User: The target is a DUF306 domain-containing protein from Pseudomonadota.

Target sequence: MTRIFILMFVVGLLSACHRPSSADQSKMQELQVISSGEQTLAKFSWQLIEATNANSERIDSLFLASKPDQSITLKFADKMLYIGNLFCNINSIGIHFKGNRLYAEQPIVATMMGCPDDINLRESTMIDILVNSPTLYLQSRKGQVQLLIETQKKEKLIFKGVQVNK

Starting minibinder: PPKYRFREPFIYFRGKGPLDPEIMEEFKELNEEFKKDLKKSVRKARKEFEDKDEEEREEKEEEVVYSVMEKYQEKFHKVVLKLRRKLRR

Predicted starting complex, target first:
């Protein structure tokens, strides 16, 4: 049983996108929120660019110093979450949304290959974030479409959207 | 020691529920195909690069492992989609 929930966007989802005072118009362009939910998620490959814990410290385990140009990627298609550049196991995660909260469908199915310790930690860190019902936001920042994933522990992951050709 | 090791047979489940035996057999068959292809590909790379230094051999092994993983990722996800359709019914 698949439940389809509209992603909730924290900023700019209301007709309150009506400009605040006229003095703030130039600032609003950077904060403009992409309002279409799951369809917008599907249009992009999402590359991880930032990850911080509740203390605003970098979550270093999500990055490989030896492969700095091969960030974790996310793609949303066919009610599945595709995770790229883990360099370890295949993880197959069905998903659904309730509001802007992502839910991993059970069971989560994966291979279990023994990988180097840093790659194992990176994979487990990313999977634990995704399967513990994080909140998703779409935002526009510096002319870039971004996906923000926020955990209940206030970890914040920012992905840049790279448009996929259809 | 080798960087990558395969365990037999292995399917990791979180939030366990009853699984359709036919779908479980599909996972098993796909995993065996994946393991055979990976084993063959790694053996070929190790033989081809046996005269290279350790760092170069390890880099090539990682490249081959990743290439085989990408080849099977879509196939594995298709079986998961079948599982999801059966669970909805």
């Amino acid at each position: 049983m698949t439940r389809i929930f509209i992603l909730m966007f924290v900023v700019g989802l209301l007709s309150a996108c009506h400009r605040p005072s006229s003095a703030d118009q130039s600032k609003m362009q950077e904060l403009q929120v992409i309002s279409s939910g799951e369809q917008t998620l599907a249009k992009f490959s999402w590359q991880l660019i930032e990850a911080t814990n509740a203390n605003s410290e970098r979550i270093d385990s999500l990055f490989l110093a030896s492969k700095p140009d091969q960030s974790i990627t996310l793609k949303f298609a066919d009610k599945m979450l595709y995770i790229g550049n883990l360099f370890c196991n295949i993880n197959s995660i069905g998903i659904h949304f309730k509001g802007n909260r992502l839910y991993a469908e059970q069971p989560i199915v994966a291979t279990m290959m023994g990988c180097p310790d840093d790659i194992n930690l990176r994979e487990s860190t990313m999977i634990d974030i995704l399967v513990n019902s994080p909140t998703l936001y779409l935002q526009s920042r510096k002319g870039q479409v971004q996906l923000l994933i926020e955990t209940q522990k206030k970890e914040k992951l920012i992905f840049k959207g790279v448009q996929v050709n259809k | 020691p080798p960087k990558y090791r395969f365990r037999e047979p292995f399917i990791y489940f979180r939030g366990k529920g009853p699984l359709d035996p036919e779908i479980m057999e599909e996972f098993k068959e796909l995993n065996e195909e994946f393991k055979k292809d990976l084993k063959k590909s790694v053996r070929k790379a190790r033989k081809e690069f046996e005269d290279k230094d350790e760092e170069e051999r390890e880099e090539k092994e990682e490249e081959v492992v990743y290439s085989v993983m990408e080849k099977y990722q879509e196939k594995f996800h298709k079986v998961v989609l079948k599982l999801r359709r059966k669970l909805r019914r």

Nothing here is measured; all structures and effects on binding are a model's predictions.

As a first step, would F10Y+E62S be expected to raise or lower binding?

Model: Lower it, most likely. Binder loop residue Phe10 originally rests against target Met112, and Glu62 in helix 2 forms a salt bridge with target Lys67. Serine may be too short to reach that lysine, but the variant has no reliable pose to check. The start remains the running best.

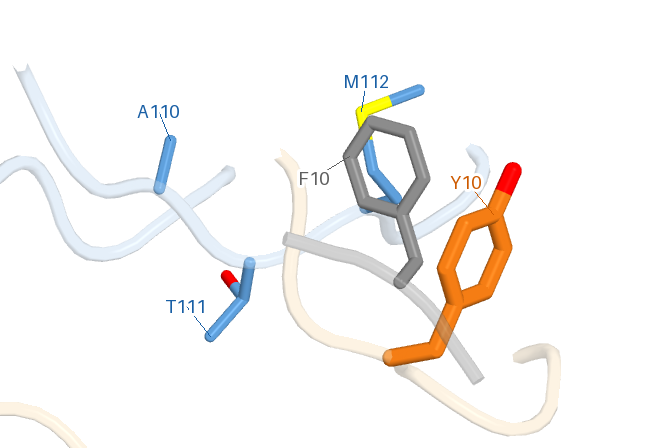
F10Y beside target Ala110, Thr111 and Met112, with the old side chain gray, the new one orange and target residues blue. Only one of the repeated predictions is pictured each time, with dashes for its possible hydrogen bonds; the text counts only contacts that most of the models share.

User: Does F10V+L87K improve predicted binding, or is it a liability?

Model: Neither; it's predicted to be about neutral and isn't kept. The binder's Val10 trades packing for a backbone hydrogen bond with target Met112, and its Lys87 bonds to the backbone of target Gln106. Binder Gln73 loses its bond to target Ile83, perhaps offsetting the gains.

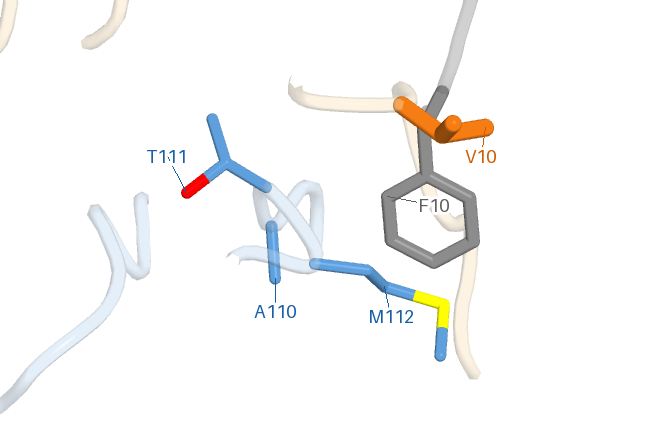
F10V near target Ala110, Thr111 and Met112.

User: True or false: F10Y+Y66Q+V80M is expected to cost some binding.

Model: False; it gains predicted binding and becomes the running best. In helix 2, binder Met80 keeps valine's contacts and also reaches target Ile108, plausibly filling that hydrophobic patch better. Binder Gln66 hydrogen-bonds to the backbone of target Phe87, whereas tyrosine bonds to target Asn85. Binder Tyr10 still covers target Met112. No single mutation can take the credit.

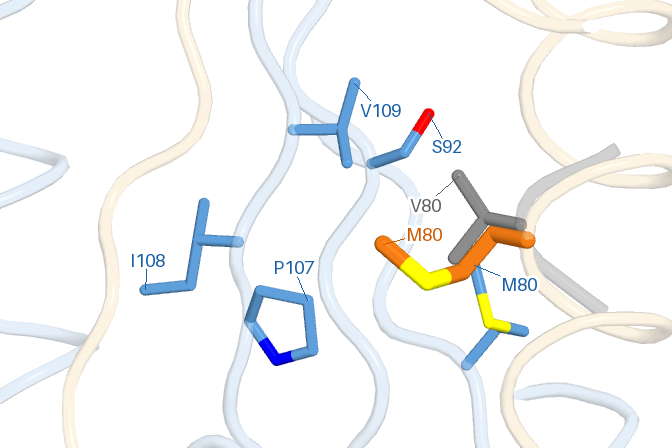
V80M among target Met80, Ser92, Ile108 and Val109.

User: Claim: Y10G+H77R is expected to bind better than the running best. Agree or disagree?

Model: Disagree; it's predicted to bind worse. Binder His77 touches target Met80, Tyr82 and Ser92 and hydrogen-bonds to the serine, while arginine keeps only Tyr82, suggesting the compact ring fits better. Binder Gly10 swaps packing for a backbone bond with target Met112, and the binder's Gln73 loses its hydrogen bond.

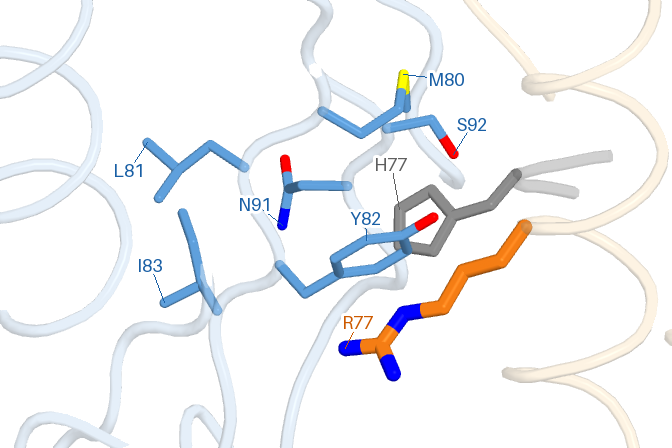
H77R near target Met80, Tyr82 and Ser92.

User: Imagine the running best with only E8D+F13L+F34E changed. How would its modelled affinity compare?

Model: Predicted affinity is far lower. Binder Phe13 in the strand and Phe34 in helix 1 lie against target Pro107 and Thr111 respectively, while its Glu8 only grazes the target. The variant can't be placed confidently, but losing two rings and possibly burying a charge could explain the drop.

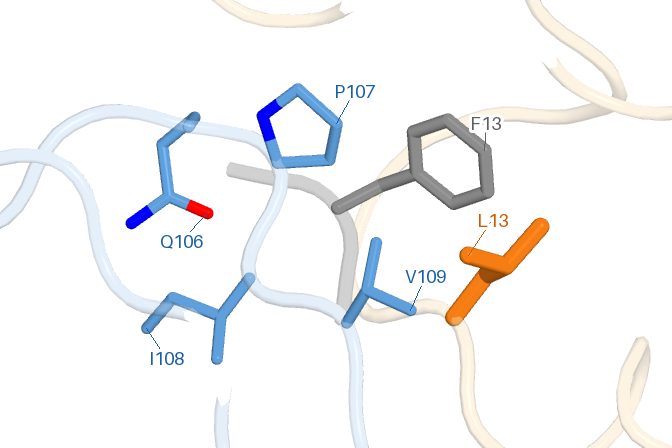
F13L laid onto the earlier pose, near target Pro107 and Val109.

User: Quick question: is R7Y+E62K+F76R predicted to make it bind better?

Model: No, modelled binding is much worse. In the running best, Arg7 has no steady partner, Glu62 pairs with target Lys67, and Phe76 sits on target Ile90 and Thr111. Lysine may repel Lys67, and arginine probably suits the largely nonpolar patch poorly, though the new pose is uncertain.

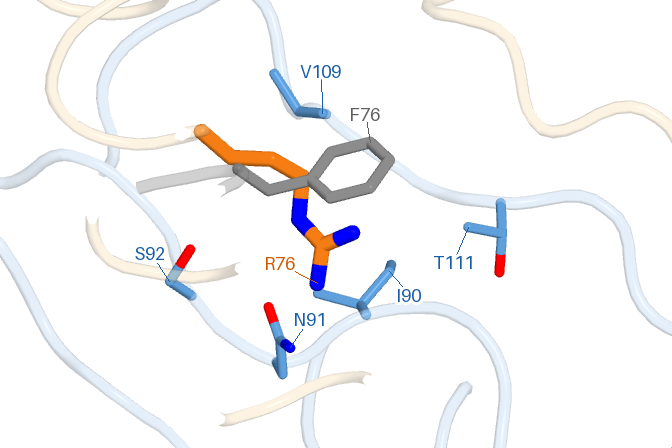
F76R near target Ile90, Val109 and Thr111.

User: Would F27E+R84E be expected to raise or lower binding?

Model: Lower it sharply, most likely. Binder Phe27 covers target Val109. Binder Arg84 bonds to the backbones of target Lys79 and Ile95 and forms a salt bridge with target Glu105. No dependable pose emerges, but the glutamates would presumably put charge against a hydrophobic residue and an acid beside an acid.

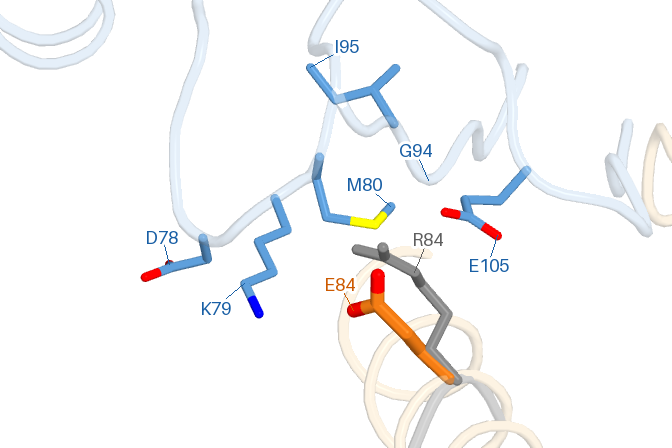
R84E laid onto the earlier pose, near target Lys79, Ile95 and Glu105.

User: Is R14P+Q73K an improvement or a liability?

Model: A large predicted liability. Binder Arg14 only brushes target Gln106 here, but it lies in the strand, where proline's missing amide hydrogen could disrupt pairing. Binder Gln73's bond to the backbone of target Ile83 is also at risk. Without a trustworthy pose, both remain inferences.

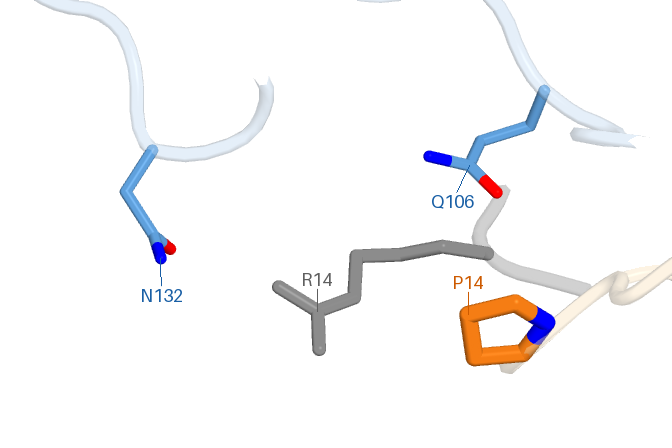
R14P laid onto the earlier pose, near target Gln106 and Asn132.

User: True or false: E62M+L81R would weaken predicted binding.

Model: False; computed binding rises, making this the running best. Binder Met62 gives up the salt bridge and lies against target Lys67 and Leu86, so nonpolar contact can apparently replace charge pairing. Binder Arg81 keeps leucine's contact with target Met80, and binder Glu74 gains a hydrogen bond to target Tyr82.

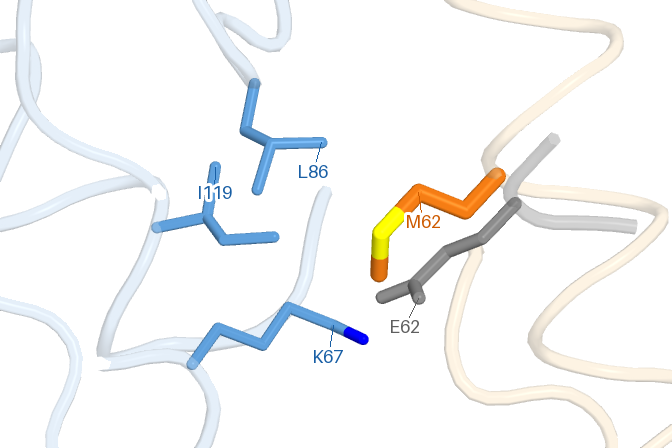
E62M near target Lys67, Leu86 and Ile119.

User: Claim: R7K+R14Q+L38E is predicted to be a better binder. Agree or disagree?

Model: Disagree; it's expected to bind far worse. Binder position 14 loses the backbone bond and packing it has with target Ile108 in the running best. Binder Glu38 sets a charge against target Met113, probably a poor substitute for leucine. Binder Lys7 picks up target Met112, but the binder's Glu74, His77 and Met80 all lose contacts.

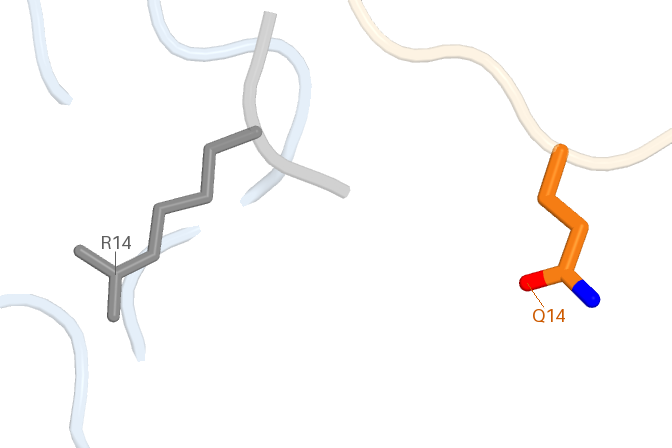
R14Q, with the old binder laid onto the new pose and no target residue near enough to draw.

User: Suppose only E8Q+F27L+F34E changes. How would computed affinity compare?

Model: It's predicted to be far lower. Binder Glu8 is peripheral, but the binder's Phe27 and Phe34 together cover target Val109, Ile90 and Thr111. The variant has no reliable placement. F34E now features in two steep drops, which casts suspicion on it without isolating it.

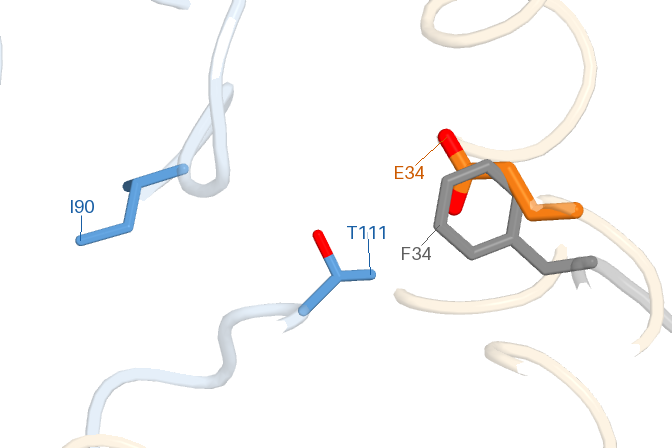
F34E near target Ile90 and Thr111.

User: Is P9V+F76D expected to make it bind better?

Model: No, predicted binding falls steeply. Binder Pro9 hardly meets the target, whereas binder Phe76 nestles among target Ile90, Val109 and Thr111. The new pose is unresolved, but either charge at position 76 accompanies a large loss, suggesting a need for a hydrophobic side chain.

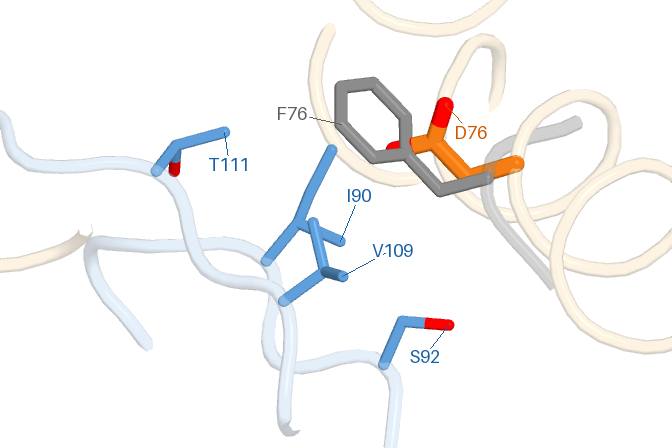
F76D laid onto the earlier pose, near target Ile90, Val109 and Thr111.

User: Relative to the running best, would E8Y+K16L be expected to raise or lower binding?

Model: It's predicted to lower it. In the binder's loops, Tyr8 loses glutamate's faint touch on target Met112, and Leu16 skims target Gln106 but no longer Pro107. Such marginal contacts don't explain the loss.

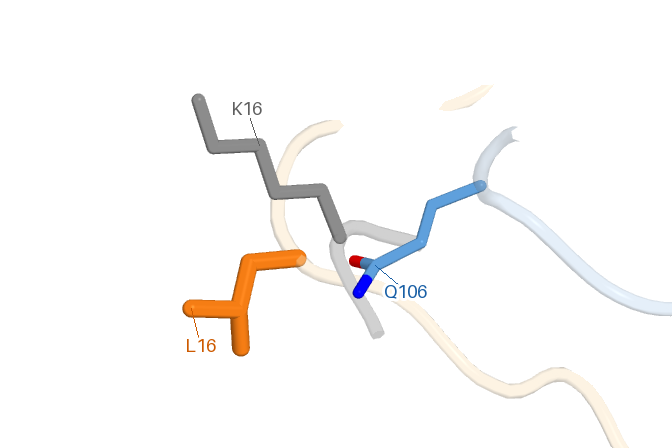
K16L beside target Gln106.

User: Does Y12W+Q66L improve modelled binding, or is it a liability?

Model: It's a predicted liability. Binder Trp12 keeps the backbone bond with target Ala110 but loses tyrosine's packing there. Binder Leu66 touches target Phe87 but cannot make glutamine's hydrogen bonds to the target backbone at Leu86 and Phe87, which may matter. Binder Met80 also slips off target Ile108.

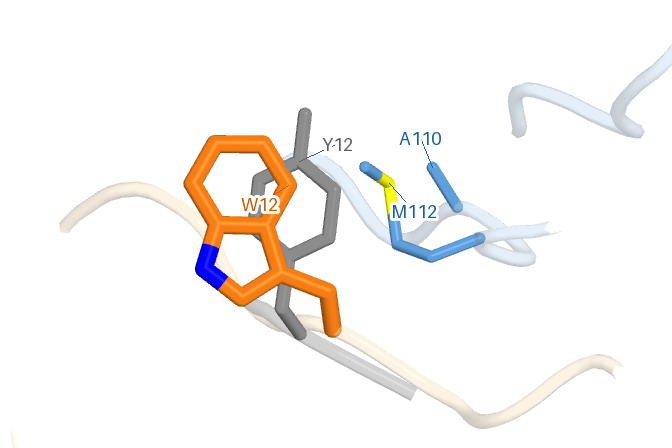
Y12W near target Ala110 and Met112.

User: True or false: I11D+K16Q is expected to cost binding.

Model: True, much of the modelled binding is lost. Binder Ile11 only grazes target Val109 and Ala110, binder Lys16 is similarly marginal, and the variant's pose is uncertain, so contacts explain little. Aspartate might unsettle the binder's adjoining strand.

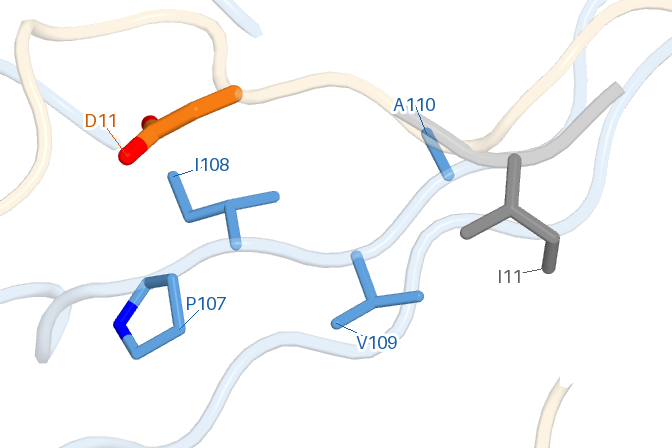
I11D laid onto the earlier pose, near target Val109 and Ala110.

User: Claim: R7S+L38M beats the running best. Agree or disagree?

Model: Agree; it's predicted to bind better and is carried forward. Binder Met38 stays on target Met113, where a flexible nonpolar chain plausibly fits well, while binder Ser7 sheds arginine's faint contacts. The gain may be indirect: the binder's Tyr4 and Glu59 pick up target Met113 and Lys67 respectively.

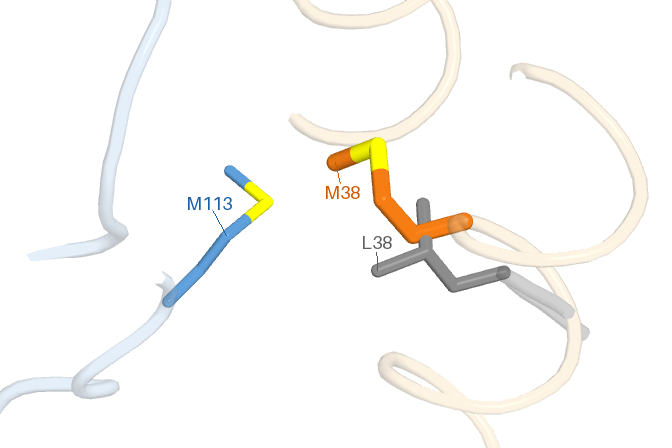
L38M beside target Met113.

User: Imagine a step that adds only E8Q+M69N. How would modelled affinity compare?

Model: Predicted affinity is higher, so both mutations stay. Binder Met69 lies along target Phe87 through Ile90; asparagine keeps the Ile90 packing and hydrogen-bonds to the backbone of target Cys88. Binder Gln66 gains a bond to target Asn85, while binder Gln8 remains peripheral. The polar bonds may outweigh the lost packing.

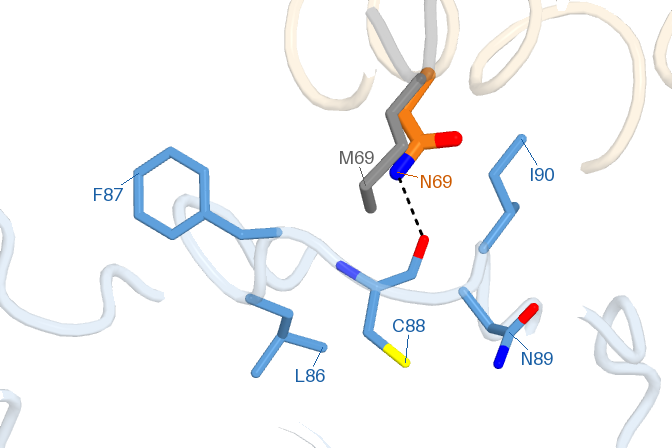
M69N near target Phe87, Cys88, Asn89 and Ile90.

User: Which design is best overall, and what does this target want?

Model: The best carries R7S+E8Q+F10Y+L38M+E62M+Y66Q+M69N+V80M+L81R. It is predicted to bind far better than the start, with a confidently modelled interface.

Final sequence: PPKYRFSQPYIYFRGKGPLDPEIMEEFKELNEEFKKDMKKSVRKARKEFEDKDEEEREEKEMEVVQSVNEKYQEKFHKVMRKLRRKLRR

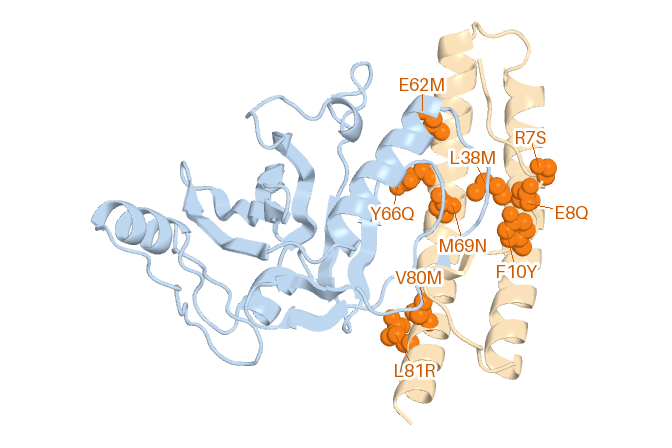
The final complex, with the target pale blue, the binder pale orange and side chains that differ from the start as orange spheres.

The predictions favor a binder whose backbone at Arg5, Tyr12 and Arg14 pairs with target Gly114, Ala110 and Ile108. Around that pairing they favor hydrophobic cover: binder Phe13 and Phe27 on target Val109, binder Phe34 and Phe76 on target Ile90 and Thr111, and the binder's methionines 38 and 80 on target Met113 and Ile108.

Along binder helix 2, they favor a long nonpolar chain at 62, amides at 66, 69 and 73 that hydrogen-bond to the target's Ile83 to Cys88 stretch, histidine at 77 for target Ser92, and arginine at 84 for target Glu105.

They disfavor charge at binder positions 11, 27, 34, 38 and 76, proline in the strand, and charge reversal at 62 or 84. Because every step combines mutations, each of these preferences is an inference.